Side-chain changes in a minibinder against a small heat shock protein domain

The starting design is a 93-residue minibinder that lays its first two helices, and the loop between them, against strands and loops of an SHSP domain-containing protein from Candidatus Uhrbacteria. All structures and binding outcomes here come from computation, and none has been measured.

Target: MEEQQSFSECPSCIPEHEGQLSVDILEDDQALYIRSAVAGTRTEDLDIAITYDTITIRGKRQHSLPKNTHTIIHLQECYWGEYSRSVVLPSHIQPDKAEANIQNGILTITLPKAEITEHLSILEIE

Starting binder: SAEELRRRLLGRMYNGIANINSLMEQAPYFASLGIDREDGFRGMLRSVREDLDEIAQYIPPDDPELRAAYAAYRAAYARLAALVDETYAAMRQ

Binder helix 1 runs from target His17 and Gln20 along the target's Ser84 to Val88 strand. The binder loop reaches target Pro90, and helix 2 sits by target Asp53 and Thr54. Each variant is built on and compared with the reference, meaning the best design so far.

With N19Q/F41V, predicted affinity is far lower than that of the starting design. Asn19 in helix 1 normally hydrogen-bonds to target Gln20 and Ser84, while Phe41 in helix 2 rests on target Val88. The variant cannot be placed reliably, so either the longer amide or the smaller hydrophobe could be responsible.

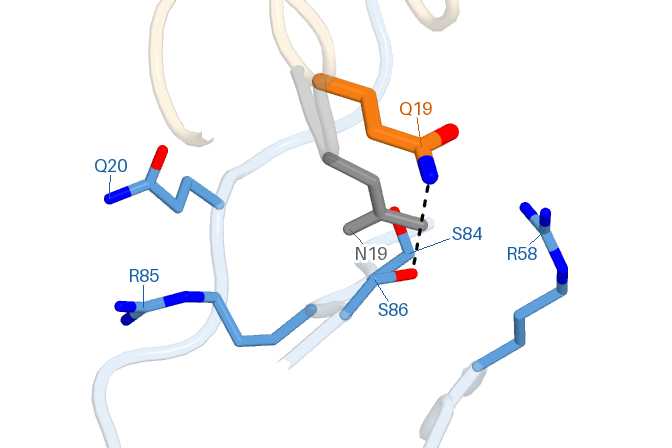
N19Q near target Gln20, Ser84 and Arg85, with the old side chain gray, the new one orange and target residues blue. Here and below, any dashes link polar atoms that lie close in one sampled model; the text goes by what most predictions agree on, which may be fewer bonds.

The modelled effect of S22D/F30I, both in helix 1, is reduced engagement. Asp22 replaces serine's hydrogen bond to target Arg85 with a salt bridge and also bonds to target Gln20. But where Phe30 covers target Val88, Leu89 and Pro90, Ile30 only grazes Val88. The lost hydrophobic contact plausibly outweighs the new charge pair.

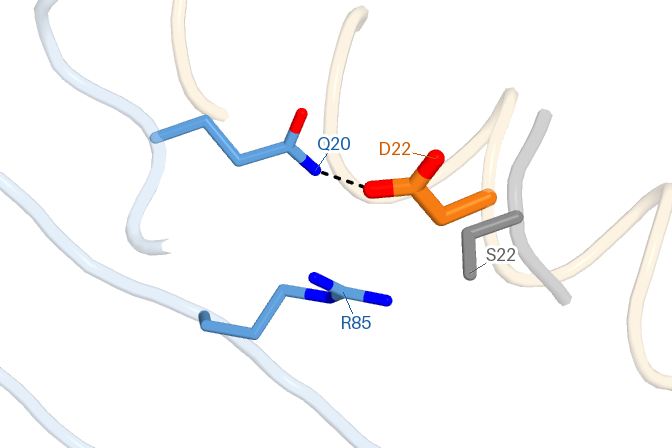
S22D with target Gln20 and Arg85.

In the R37A/G40D variant, predicted recognition is much poorer, and no dependable pose emerges. Alanine cannot reproduce the way loop residue Arg37 lies along target Val88, Ser91 and His92 and bonds to the Pro90 backbone. Gly40 in helix 2 bonds through its backbone to target Asp53, so aspartate there may add both crowding and repulsion.

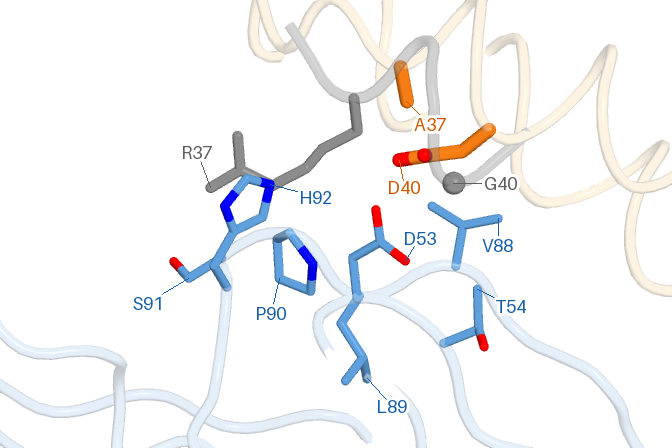
R37A/G40D with target Asp53 and Val88 through His92.

With A18E, the binder is predicted to hold the target about as well as the reference does. This helix 1 position keeps its packing and backbone hydrogen bond with target Gln20, and neither seems to need glutamate's extra length or charge. Binder Met44 picks up target Val87 without apparent benefit.

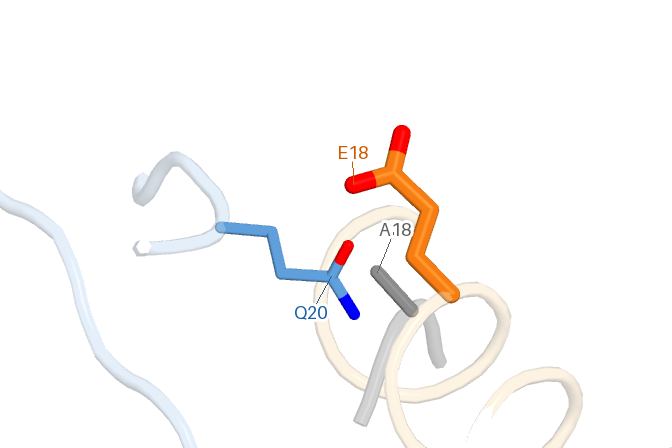
A18E beside target Gln20.

In the E3I variant, the computed interaction is preserved. Neither residue at this early helix 1 position has lasting contact with the target. Binder Asn19 stops packing on target Arg85, at no evident cost.

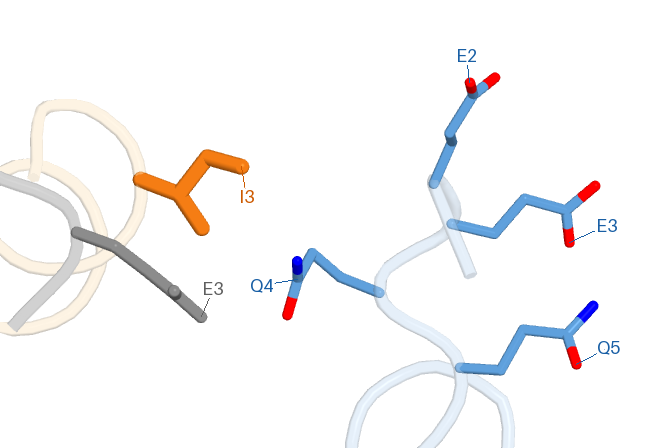
E3I with target Glu2 through Gln5.

If we introduce N15L/F30Y, we see tighter predicted binding, and this becomes the reference. In helix 1, Leu15 trades asparagine's hydrogen bond to target Ser84 for packing across target Gly19, Gln20, Tyr83 and Ser84. Tyr30 retains phenylalanine's contacts and adds a hydrogen bond to the target Val88 backbone, as its hydroxyl allows. Both look useful, but their contributions cannot be separated.

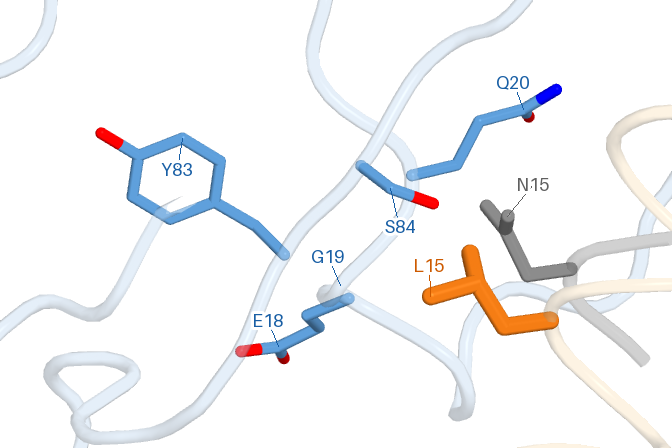
N15L with target Gly19, Gln20, Tyr83 and Ser84.

The Y30W/M44E variant's predicted affinity is far below that of the new reference. Trp30 still bonds to the target Val88 backbone but packs only on Pro90. In helix 2, Met44 lies against target Thr54 and Ser86, which Glu44 hardly reaches. The binder shifts, gaining some contacts while losing others with target Gln20 and Val87. A bulkier ring or a carboxylate in a packing position could each disturb the fit.

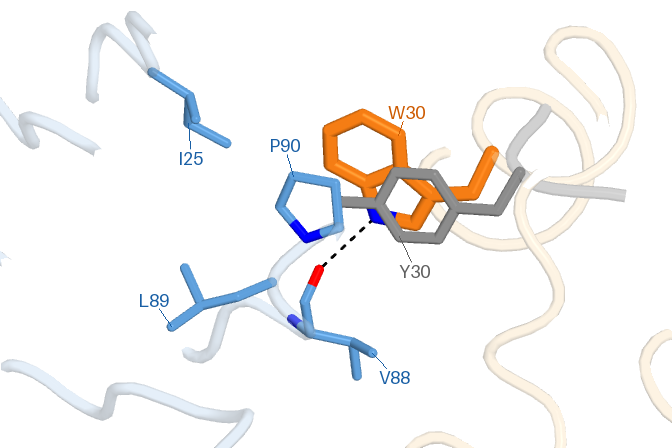
Y30W with target Val88, Leu89 and Pro90.

N19D leaves modelled engagement comparable to the reference. This helix 1 residue gives up hydrogen bonds to target Gln20 and Ser84, bonds to target Ser86 instead, and packs on Arg85 and Ser86. A short polar side chain apparently has alternative partners here.

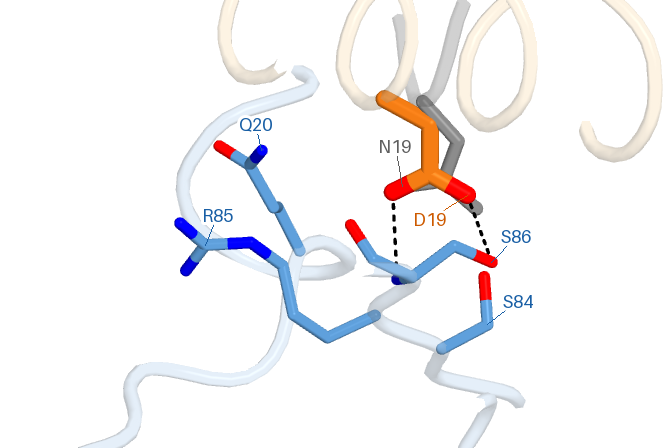
N19D with target Gln20, Ser84, Arg85 and Ser86.

In the Y30Q variant, predicted recognition is far poorer, with no trustworthy placement on the target. This single change shows that Tyr30 matters. Glutamine can hydrogen-bond, but it lacks the broad ring that covers target Val88 through Pro90, so polarity alone seems insufficient.

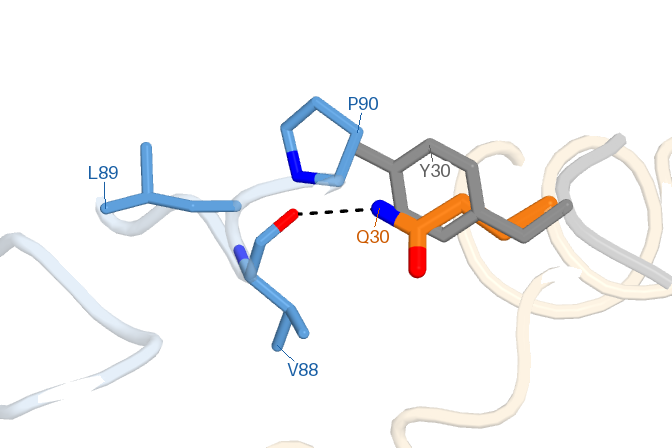
Y30Q with target Val88, Leu89 and Pro90.

With F41E, the binder is expected to grip much worse. Glu41 still touches target Val88 from helix 2, as phenylalanine does, while binder Leu23 loses target Val87. Putting a charge against valine probably costs desolvation energy with nothing to repay it. The ring may also support the binder's own core.

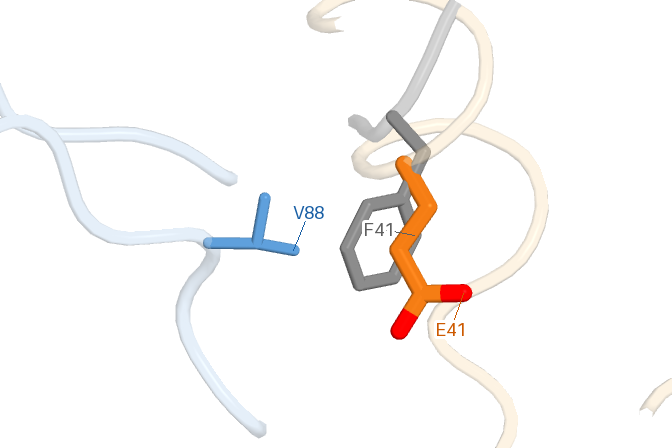
F41E beside target Val88.

In the R8S variant, the modelled interaction holds steady. Neither arginine nor serine at this helix 1 site engages the target consistently, which fits the lack of effect.

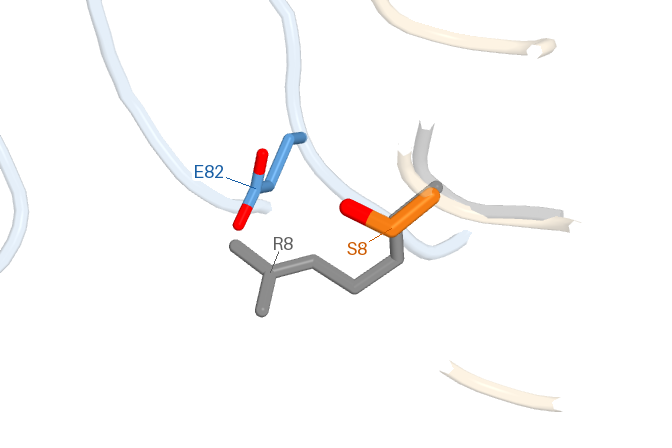
R8S with target Glu82.

Introducing R37L/M44N gives much looser predicted binding and no reliable pose. Leucine in the loop cannot make arginine's side-chain hydrogen bonds to the backbone of target Leu89 and Pro90. Asparagine in helix 2 is shorter and more polar than the methionine lying on target Thr54 and Ser86. Either loss could account for the result.

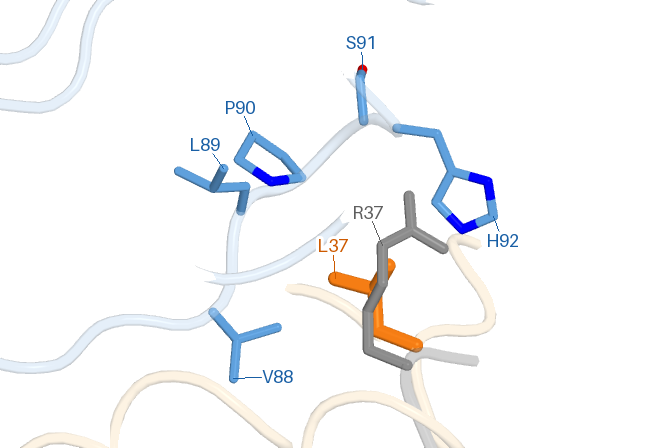
R37L with target Val88 through His92.

The A18R/D39E variant seemingly has the same affinity as the reference in the prediction. Arg18 in helix 1 packs on target His17 instead of Gln20 but keeps the backbone bond to Gln20. Glu39 in helix 2, like aspartate, only brushes target Asp53. Position 18 thus appears to tolerate either charge, perhaps because its hydrogen bond needs no side chain.

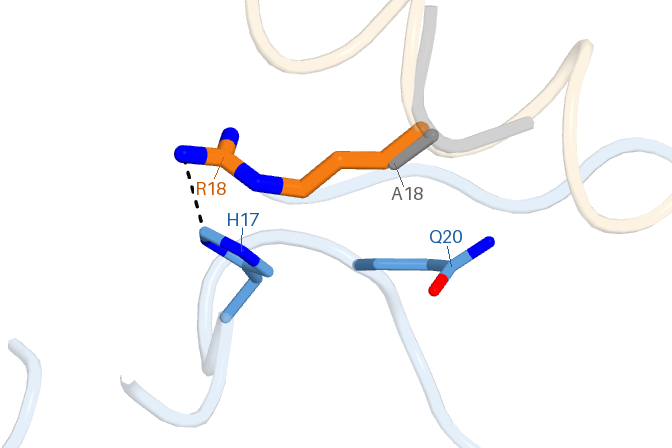
A18R with target His17 and Gln20.

L15F/Y30L, both in helix 1, sharply reduces computed engagement. Phe15 keeps target Gly19 and Tyr83 but exchanges Gln20 and Ser84 for Glu18 and Glu82, and binder Asn19 loses its bond to target Gln20. Leu30 touches only target Pro90 and drops the backbone hydrogen bond. Losing tyrosine might suffice, so the effect of Phe15 remains uncertain.

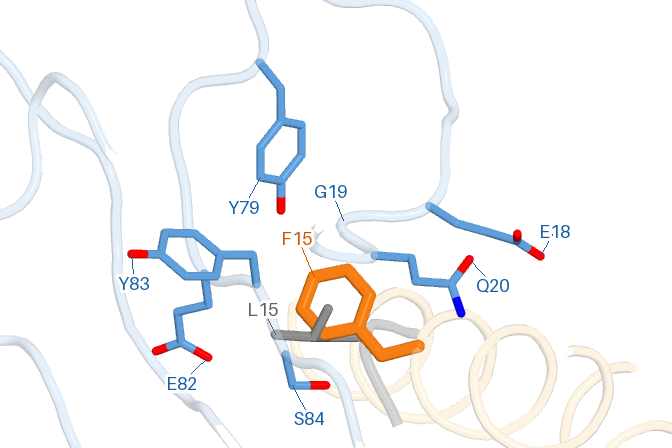
L15F with target Glu18, Gly19, Gln20, Glu82, Tyr83 and Ser84.

In the I35V/G40L variant, predicted recognition is much poorer, and the binder finds no convincing position. Loop residue Ile35 only skims target Pro90, whereas Gly40 brings the helix 2 backbone up to target Asp53. Leucine obstructing that approach is the likelier explanation, although the pairing leaves it unproven.

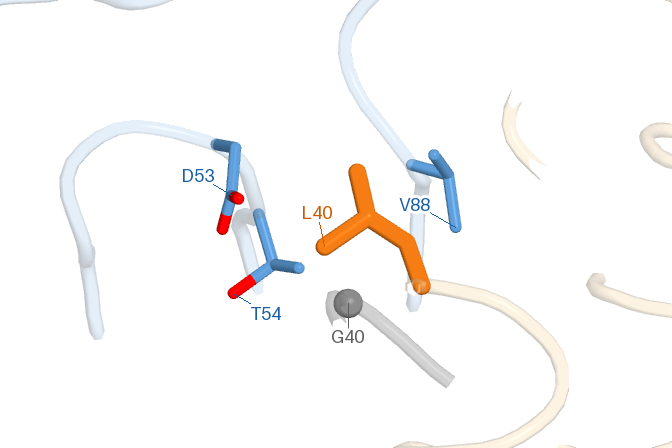
G40L with target Asp53, Thr54 and Val88.

With Y30V/I35Y, the modelled grip is far worse. Tyr35 in the loop packs on target Pro90 more fully than isoleucine does, but Val30 in helix 1 makes no persistent target contact. A ring on the loop apparently cannot replace the packing and hydrogen bond of Tyr30.

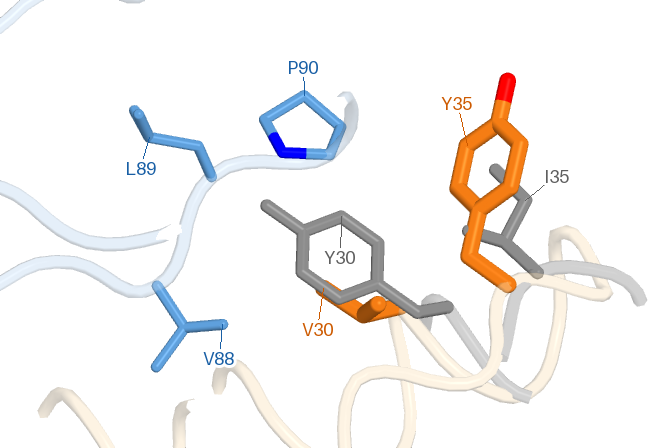
Y30V/I35Y with target Val88, Leu89 and Pro90.

In the D39H variant, the predicted interaction is strengthened, and it becomes the reference. Where aspartate in helix 2 scarcely meets target Asp53, His39 hydrogen-bonds to target Tyr52 and Asp53 and packs on Tyr52. Its ring seems suited to both neighbours, and the change removes a negative charge near another. The gain comes despite binder Gln26 losing its packing on target Val87.

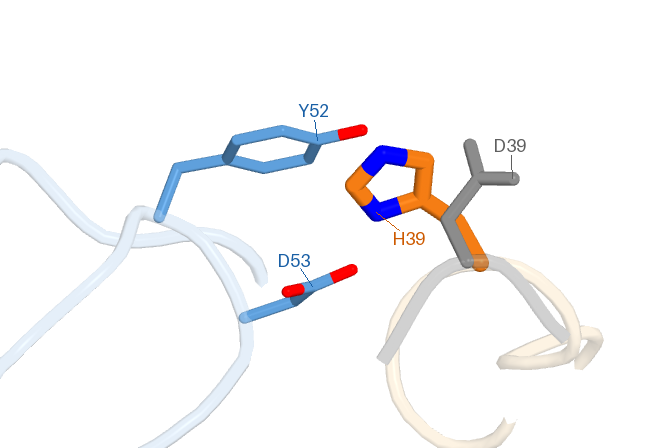
D39H with target Tyr52 and Asp53.

Adding P28R/M44L gives tighter predicted binding, and both changes are kept. Leu44 in helix 2 retains methionine's contacts with target Thr54 and Ser86 and adds Val87. Binder Gln26 regains target Val87, while Tyr30 loses target Leu89. Position 28 has no steady target contact with either residue, though replacing proline could stabilize helix 1. Better packing, a better helix or both may contribute.

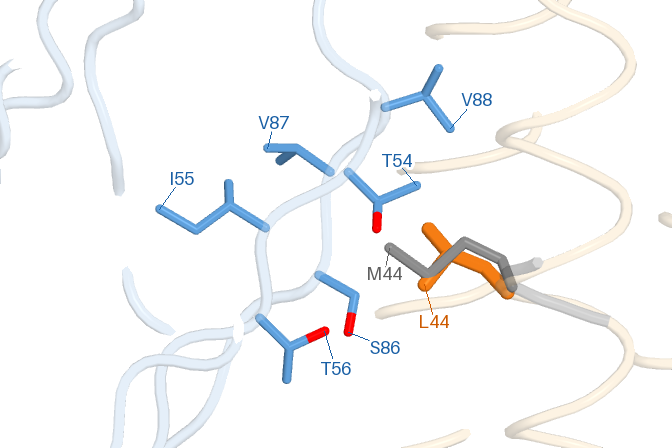
M44L with target Thr54, Ser86 and Val87.

The best design overall carries N15L/P28R/F30Y/D39H/M44L. It is predicted to bind far better than the start, with a confidently modelled interface.

Final binder: SAEELRRRLLGRMYLGIANINSLMEQARYYASLGIDREHGFRGLLRSVREDLDEIAQYIPPDDPELRAAYAAYRAAYARLAALVDETYAAMRQ

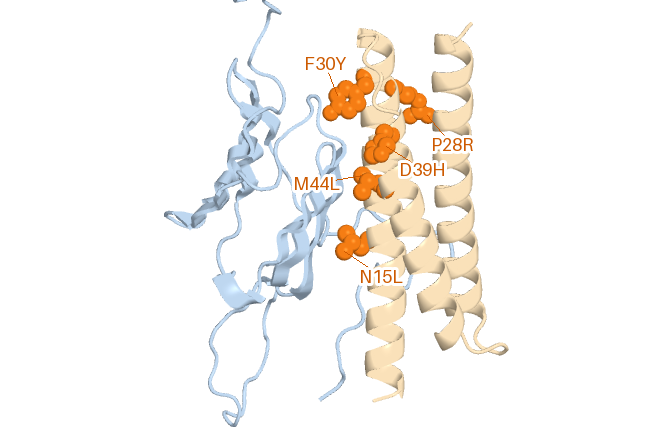
The final complex, with the target pale blue, the binder pale orange and side chains that differ from the start as orange spheres.

The predictions favor a binder that covers target Val87, Val88 and Pro90 while hydrogen-bonding to the exposed backbone nearby. The clearest evidence, from single changes, supports tyrosine at binder position 30 for both jobs, phenylalanine at 41 against target Val88, and histidine at 39 beside target Tyr52 and Asp53. Paired changes suggest leucine at 15 and 44 for packing, arginine at 37 to reach the target backbone, and glycine at 40 for a close approach. Binder Leu23 and Gln26 also cover target Val87, though neither is varied. Position 19 accepts asparagine or aspartate, and positions 3, 8 and 18 tolerate the changes tried.

The predictions argue against glutamine at 30 and glutamate at 41. With less certainty, they also disfavor aliphatic residues or tryptophan at 30, polar residues at 44, replacing Arg37, and adding a side chain at 40.